The starting design is a three-helix minibinder set against a largely helical surface of a nucleotide pyrophosphohydrolase from Eubacteriales.

Target sequence: MNKNNLSIHDLMSLSKQLYELHKDTWEPMEPEHARDSILYMIEEVGEVISVIKKKSVDEMMNNEVVRSHLVEEFTDVLMYFTDALNRFKITPEEFSNAYVAKFEKNLDRDFTHDHKVFIEVN

Starting design: DDADFFFNILERLLQILQKLVDAFVRAIRNAQNNGGDNGGLSEEEWEEFDELERELDELIRAFFNDDDDDEEELFEFRARRRRFRAQ

Computed backbone of the complex, before any changes:
């Protein structure tokens, strides 16, 4: 694991390790318990918004305390996201393949969108 | 049924995330136009983020029953979340 540049595999593995430390008190690592992780992720997106509402862009970019807090909230979003992936039994390979496939579709969709707009204008 | 409800929530979440990205990009551009020296969000920007925050709260609340106990249930739910967060 390169701690200065974590792969999706590393992130998902760290989330599993955290679950193992708390397995006696946390919900089982099963798909029916992924719902709470998604709800907590949504709540953390709200925490990101709260920082944006309360701090200026300059503070978020240049104030070390504010920036650290913003990064922490993004980190929490990702921790809940990867916990949900683990509970759905999604592997790092499966997620990575889907991500690349989606990226390639978005490239094709943007090309198709530009073509459609050109035809409709002309 | 419950499957339709779940997919509606996910679709709504994706819409909110797209709006959040758009609003954040606009806020960055506005700050750059002011030379990076900005005391805070404009009124319009603040309203935009405030609306997004309300939309997220509505999504979370949709997973809890609409009865007198939903605030207590949400509080207990949020208390369990703290095991992921720094103090």
């Amino acid at each position: 694991m390169n701690k200065n540049n974590l792969s999706i595999h590393d992130l998902m593995s760290l989330s599993k390790q955290l679950y193992e430390l708390h397995k006696d008190t946390w919900e089982p690592m099963e798909p029916e318990h992924a719902r709470d992780s998604i709800l907590y992720m949504i709540e953390e997106v709200g925490e990101v918004i709260s920082v944006i509402k309360k701090k200026s862009v300059d503070e978020m970019m240049n104030n070390e305390v504010v920036r650290s807090h913003l990064v922490e909230e993004f980190t929490d979003v990702l921790m809940y996201f990867t916990d949900a992936l683990n509970r759905f039994k999604i592997t790092p390979e499966e997620f990575s393949n889907a991500y690349v496939a989606k990226f390639e579709k978005n490239l094709d969709r943007d090309f198709t969108h530009d073509h459609k707009v050109f035809i409709e204008v002309n | 049924d419950d499957a339709d409800f779940f997919f509606n929530i996910l679709e709504r979440l994706l819409q909110i995330l797209q709006k959040l990205v758009d609003a954040f990009v606009r806020a960055i551009r506005n700050a750059q136009n002011n030379g990076g020296d900005n005391g805070g969000l404009s009124e319009e920007e603040w309203e935009e983020f405030d609306e997004l925050e309300r939309e997220l709260d509505e999504l979370i609340r949709a997973f809890f029953n609409d009865d007198d106990d939903d605030e207590e249930e949400l509080f207990e739910f949020r208390a369990r979340r703290r095991r992921f967060r720094a103090q």

The binder's first helix lays F6, L13, L17, L20 and F24 along a nonpolar strip running from target I38 to M60. Its second helix follows the same strip and pairs D50 and E53 with target K53, while its third meets target Y40 and nearby glutamates. Every structure and binding outcome here comes from computation, with none measured in an experiment.

## Candidate 1: N38A

N38A leaves computed binding essentially level. This binder loop residue only grazes target S56, whether as asparagine or alanine, so the amide seems to contribute little. The starting design remains the working design.

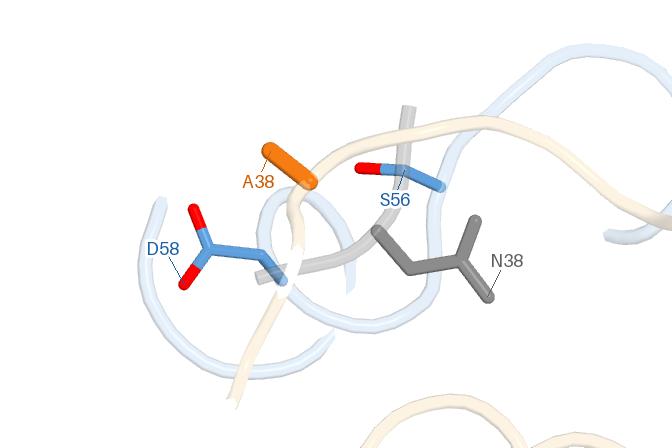
N38A near target S56 and D58, with the old side chain gray, the new one orange and target residues blue. Here and below, any dashes link polar atoms that lie close in one sampled model; the text follows the consensus of the predictions, so the two can differ.

## Candidate 2: R81F

With R81F, computed binding goes up. The arginine, in the binder's third helix, forms salt bridges with target E43, E44 and E47 and lies against Y40 and Y80. Phenylalanine gives up the charge pairing but keeps both tyrosines and rests against E43 and E44. Binder F84 also reaches target Y40, though binder F77 loses its hydrogen bond there. Aromatic packing may be worth more here than exposed salt bridges, which compete with water. The edit is carried forward.

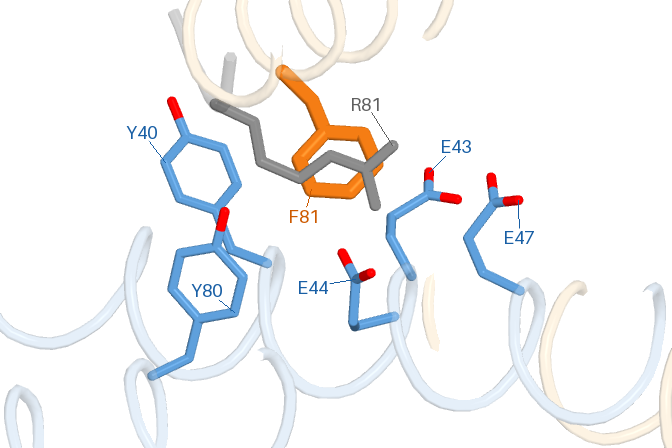
R81F among target Y40, E43, E44, E47 and Y80.

## Candidate 3: F81W

The predicted effect of F81W is neutral. Tryptophan holds on to target Y40 and E43 and trades E44 and Y80 for E47. The site appears to accept either ring without rewarding extra size, and the working design keeps phenylalanine.

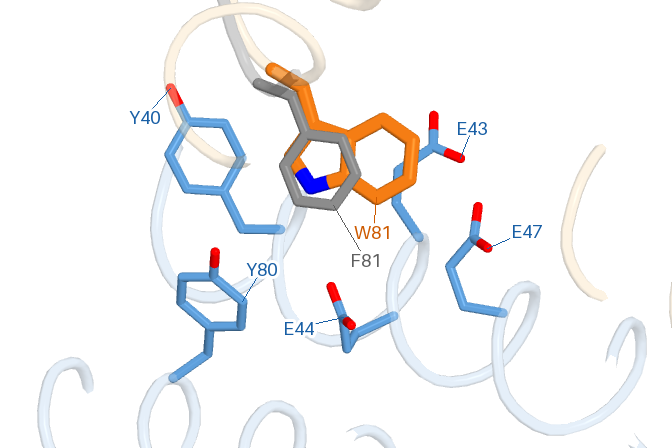
F81W beside target Y40, E43, E44, E47 and Y80.

## Candidate 4: G39E

G39E makes no appreciable difference to computed binding. The binder's loop glycine brushes target S56, and glutamate finds no lasting partner. A new contact between binder I60 and target L39 brings no evident benefit, and the edit is dropped.

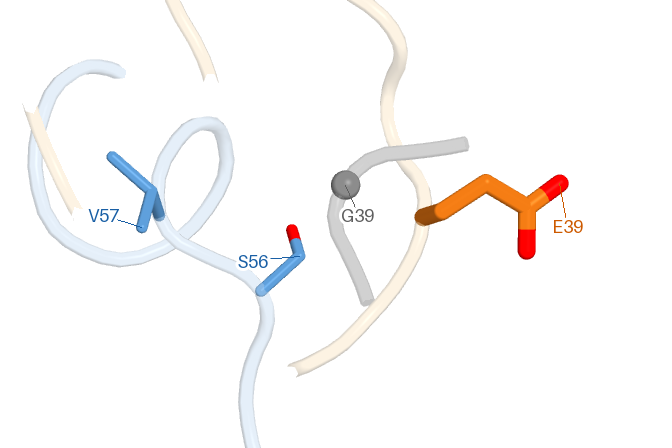
G39E near target S56 and V57.

## Candidate 5: F63D

Computed binding goes down sharply with F63D. In the binder's second helix, F63 nestles among target R35, I38, L39 and I42 and hydrogen-bonds to R35 through the backbone. The variant cannot be placed reliably on the target. Aspartate could in principle pair with the arginine, but putting a charge among nonpolar side chains probably costs much more. F63 stays.

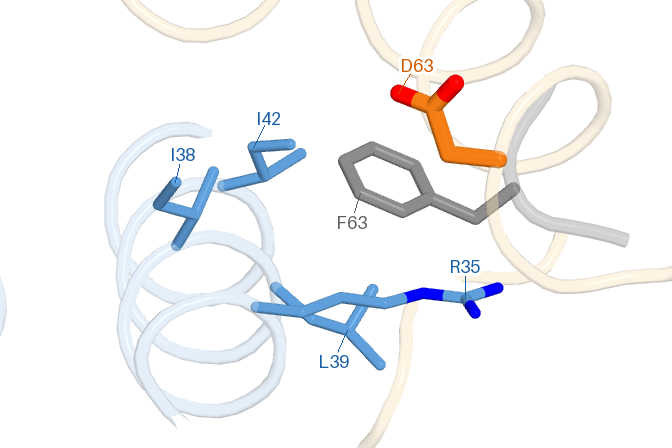
F63D with target R35, I38, L39 and I42.

## Candidate 6: L13K

L13K has a strongly negative predicted effect. The leucine, in the binder's first helix, sits against target M41 and I42, and with lysine the model settles on no trustworthy complex. These neighbours offer nothing to replace the water a charged amine would shed, which likely explains the loss. The edit is discarded.

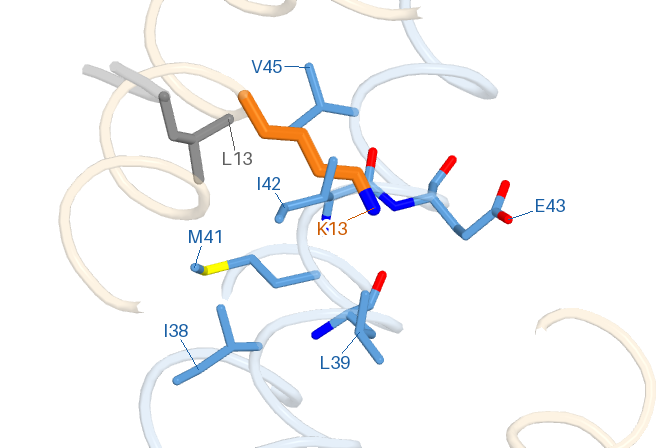
L13K, overlaid on the earlier design's pose, near target M41, I42 and V45.

## Candidate 7: D2R

For D2R, the predicted effect is positive. Aspartate at the start of the binder's first helix has no stable partner, whereas arginine hydrogen-bonds to the backbone of target E32. Binder F6 now reaches target E32 and A34, and binder F7 reaches target F88. Some contacts lapse elsewhere, including that of binder F81 with target Y80. The longer, positive side chain may help seat this end of the helix beside an acidic loop residue. D2R joins the working design.

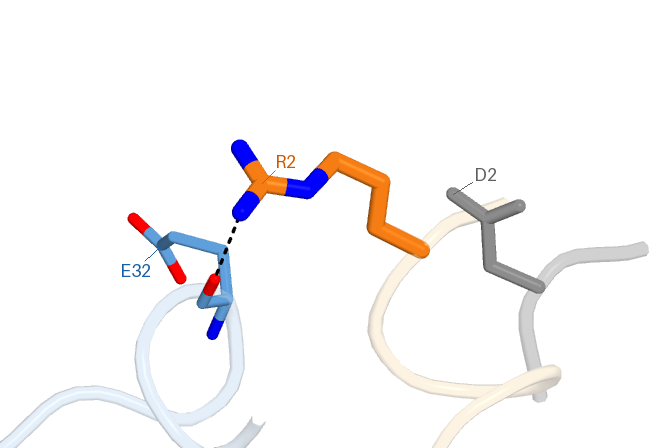
D2R next to target E32.

## Candidate 8: L17F

L17F sends computed binding up. Midway along the binder's first helix, leucine meets only target V45. Phenylalanine keeps that contact and extends to target F74 and V77, apparently filling nonpolar space that the smaller residue leaves open. The working design takes the edit.

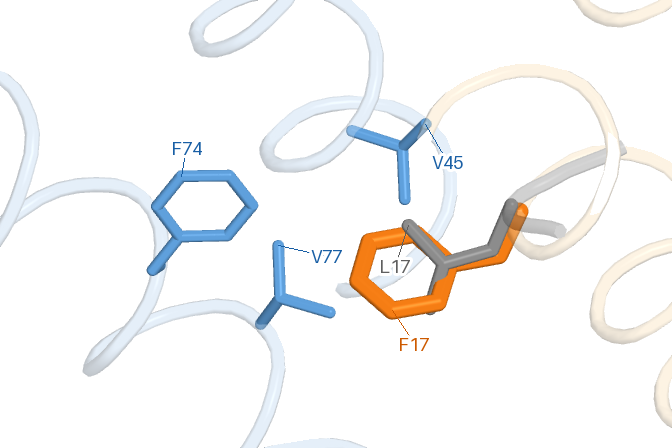
L17F with target V45, F74 and V77.

## Candidate 9: A86P

A86P brings computed binding down steeply, and the variant's placement is uncertain. The alanine lies in the binder's C-terminal tail with no persistent target contact, so the contacts do not explain the result. Proline might distort the end of the third helix. The edit is not kept.

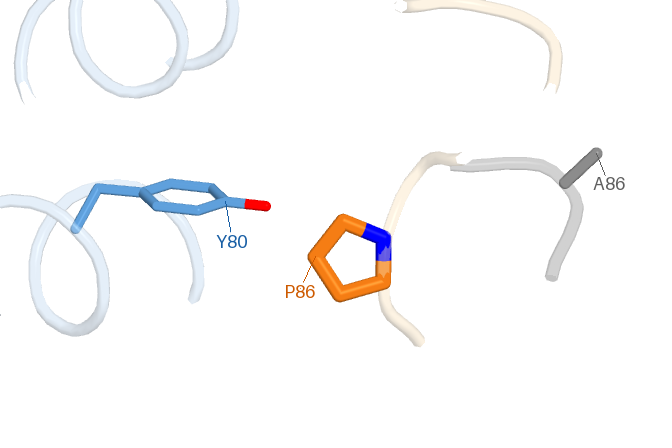
A86P, overlaid on the earlier design's pose, near target Y80.

## Candidate 10: F77I

The predicted effect of F77I is large and negative. From the binder's third helix, the phenyl ring spans target L39, Y40 and E43, while the isoleucine variant has no dependable binding position. A shorter, branched side chain presumably cannot cover the same surface. The working design retains F77.

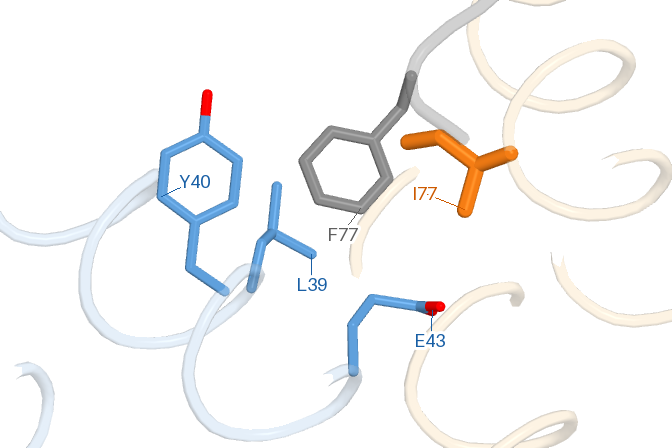
F77I, overlaid on the earlier design's pose, with target L39, Y40 and E43.

## Candidate 11: L59W

Under L59W, computed binding goes down a long way. This leucine in the binder's second helix makes only glancing contact with target I42, and tryptophan leaves the docking unresolved. The bulky indole may crowd the interface or the binder's own helices, though so slight a contact cannot establish that. Leucine stays.

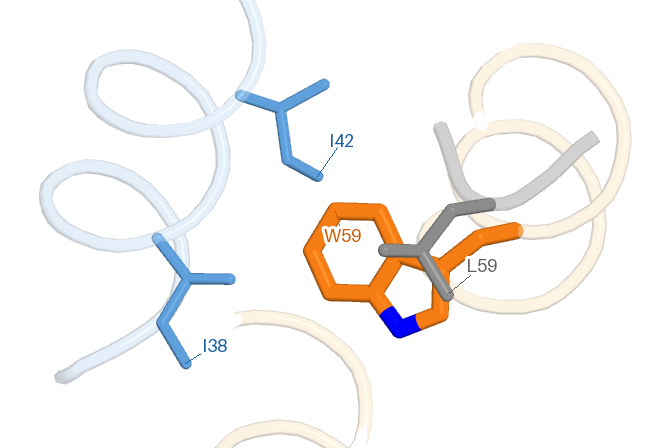
L59W, overlaid on the earlier design's pose, near target I38 and I42.

## Candidate 12: L13Y

L13Y is strongly negative in its predicted effect. No convincing complex emerges once tyrosine replaces the leucine facing target M41 and I42. Taken with lysine, this suggests a snug nonpolar site that dislikes longer side chains with polar tips. The edit is set aside.

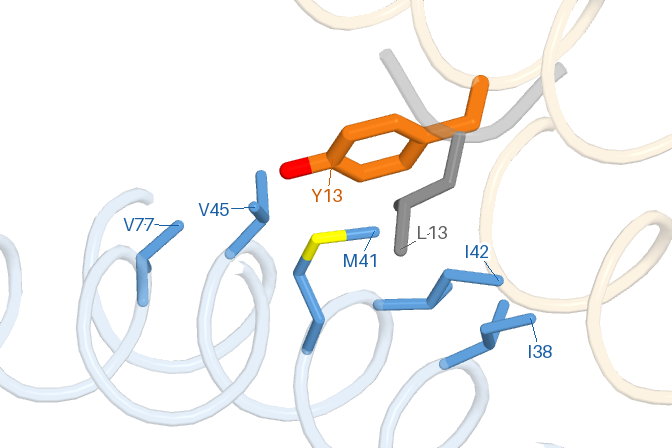
L13Y among target I38, M41, I42, V45 and V77.

## Candidate 13: R80I

Computed binding goes down heavily with R80I. The arginine, in the binder's third helix, has no consistent target partner at this stage. Isoleucine skims target R35 and Y40, and far away binder I28 loses touch with target V57. These small changes do not account for so large a drop. The working design keeps arginine.

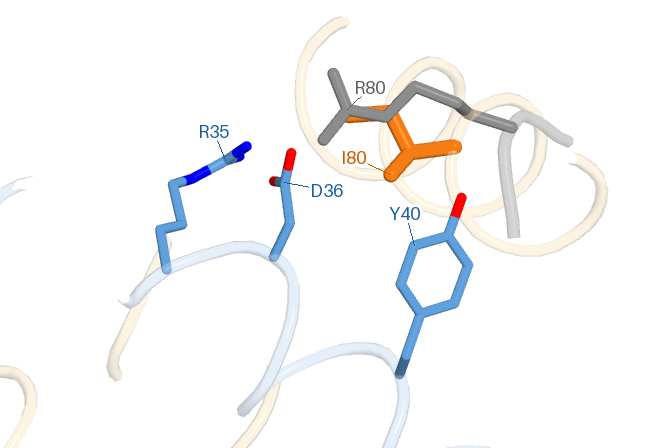
R80I, with the old binder overlaid on the new pose, near target R35, D36 and Y40.

## Candidate 14: L10I

Although L10I only swaps isomers, its predicted effect is severely negative. The leucine, in the binder's first helix, fits among target I38, F81 and F88, and the variant's position on the target becomes doubtful. Isoleucine branches closer to the backbone, which may both spoil the fit and weaken the helix. L10 is retained.

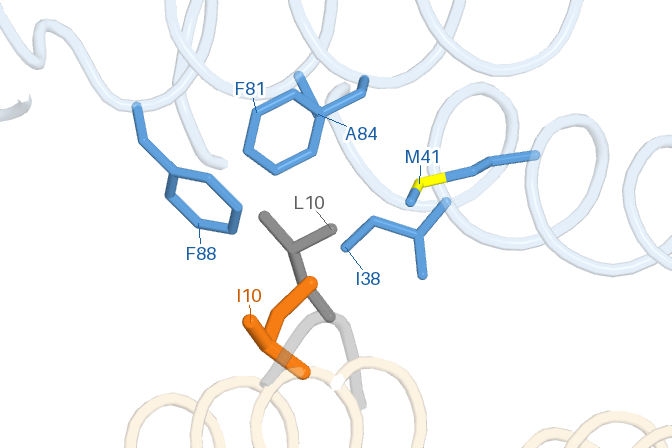
L10I among target I38, M41, F81, A84 and F88.

## Candidate 15: F77L

F77L also drives computed binding far down, leaving no credible arrangement in place of the ring's contacts with target L39, Y40 and E43. Leucine suits helices well, so the loss it shares with isoleucine points to a need for phenylalanine's reach or flat face. The working design is unchanged.

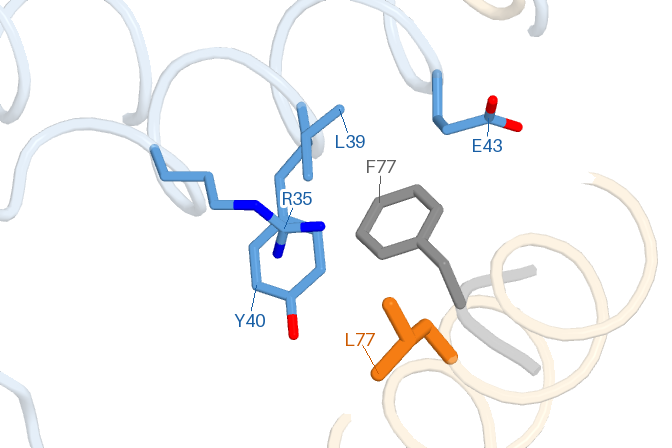
F77L, overlaid on the earlier design's pose, with target R35, L39, Y40 and E43.

## Candidate 16: L14P

With L14P, the predicted effect is very negative. Leucine leans on target F81, and proline loses that contact. Binder A3 and F6 also slip from target P31, E32 and A34, despite new contacts for binder F5 and F84. Proline lacks the backbone hydrogen a helix needs, so it probably disturbs the binder's first helix as well. The edit is dropped.

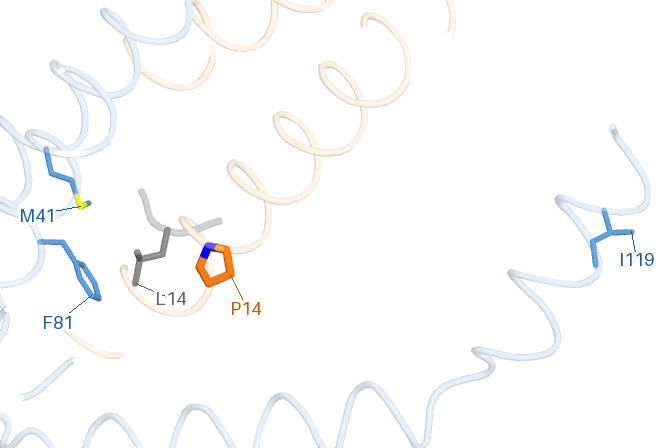
L14P near target M41, F81 and I119.

## Candidate 17: F63L

Computed binding goes up with F63L. Leucine meets target R35, I38 and L39 just as phenylalanine does. Binder E73 gains a salt bridge to target R35, while a few contacts fade, including binder F6 with target I38. Given the aspartate result, this position seems to need nonpolar character without needing a ring, and the smaller residue may let its neighbours settle. The edit enters the working design.

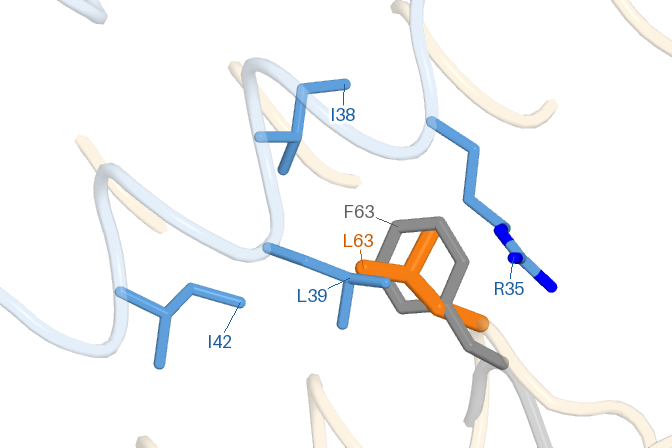
F63L with target R35, I38, L39 and I42.

## Candidate 18: F24K

F24K takes computed binding down drastically. The phenylalanine, late in the binder's first helix, is surrounded by target I52, M60, L70 and F74, and the lysine variant finds no well-supported placement. It likely pays both for removing the ring and for bringing charge into a greasy pocket. F24 stays.

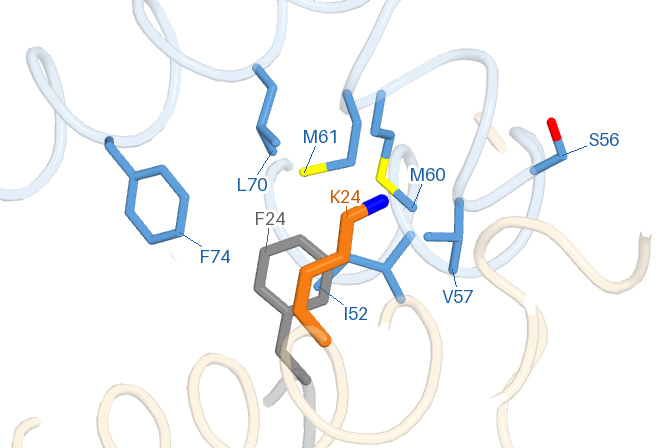
F24K, overlaid on the earlier design's pose, near target I52, M60, L70 and F74.

## What the target wants

The best design is candidate 17, carrying D2R/L17F/F63L/R81F. Its predicted binding is far better than the starting design's, and its interface is modelled with confidence.

Final design: DRADFFFNILERLLQIFQKLVDAFVRAIRNAQNNGGDNGGLSEEEWEEFDELERELDELIRALFNDDDDDEEELFEFRARFRRFRAQ

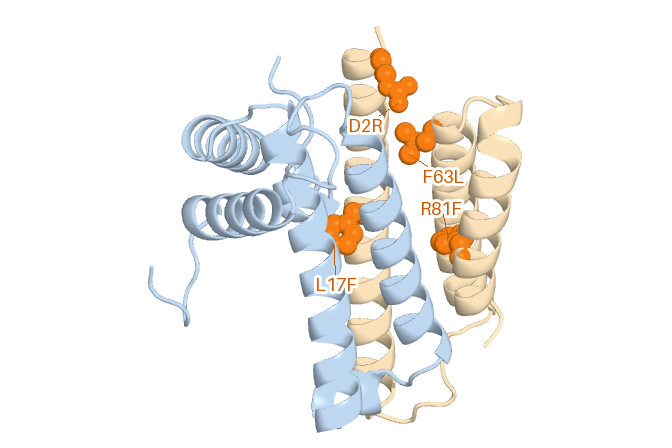
The final complex, with the target pale blue, the binder pale orange and side chains that differ from the start shown as orange spheres.

The predictions favor a continuous nonpolar face on the binder's first helix, shaped to each site. Leucine suits binder positions 10, 13 and 14, against target I38, M41, I42, F81 and F88. Phenylalanine suits positions 17 and 24, which reach target V45, V77, F74, I52, M60 and L70. On the other helices, they favor leucine at binder position 63 and phenylalanine at 77, both beside target L39, and an aromatic residue at 81.

Charge is best kept at the margins. In the final model, binder D50 and E53 pair with target K53, binder E73 with target R35, and binder R80 with target E43. Arginine is also preferred at binder position 2. Some contacts shift along the way: the R2 hydrogen bond is not evident in the final model, and binder F81 ends up against target G46, so the reasons for those gains remain tentative.

The predictions argue against charge at binder positions 13, 24 and 63, large rings at 13 and 59, isoleucine at 10 and 80, aliphatic replacements for F77, and proline at 14 or 86. The edits tried at loop positions 38 and 39 make little computed difference.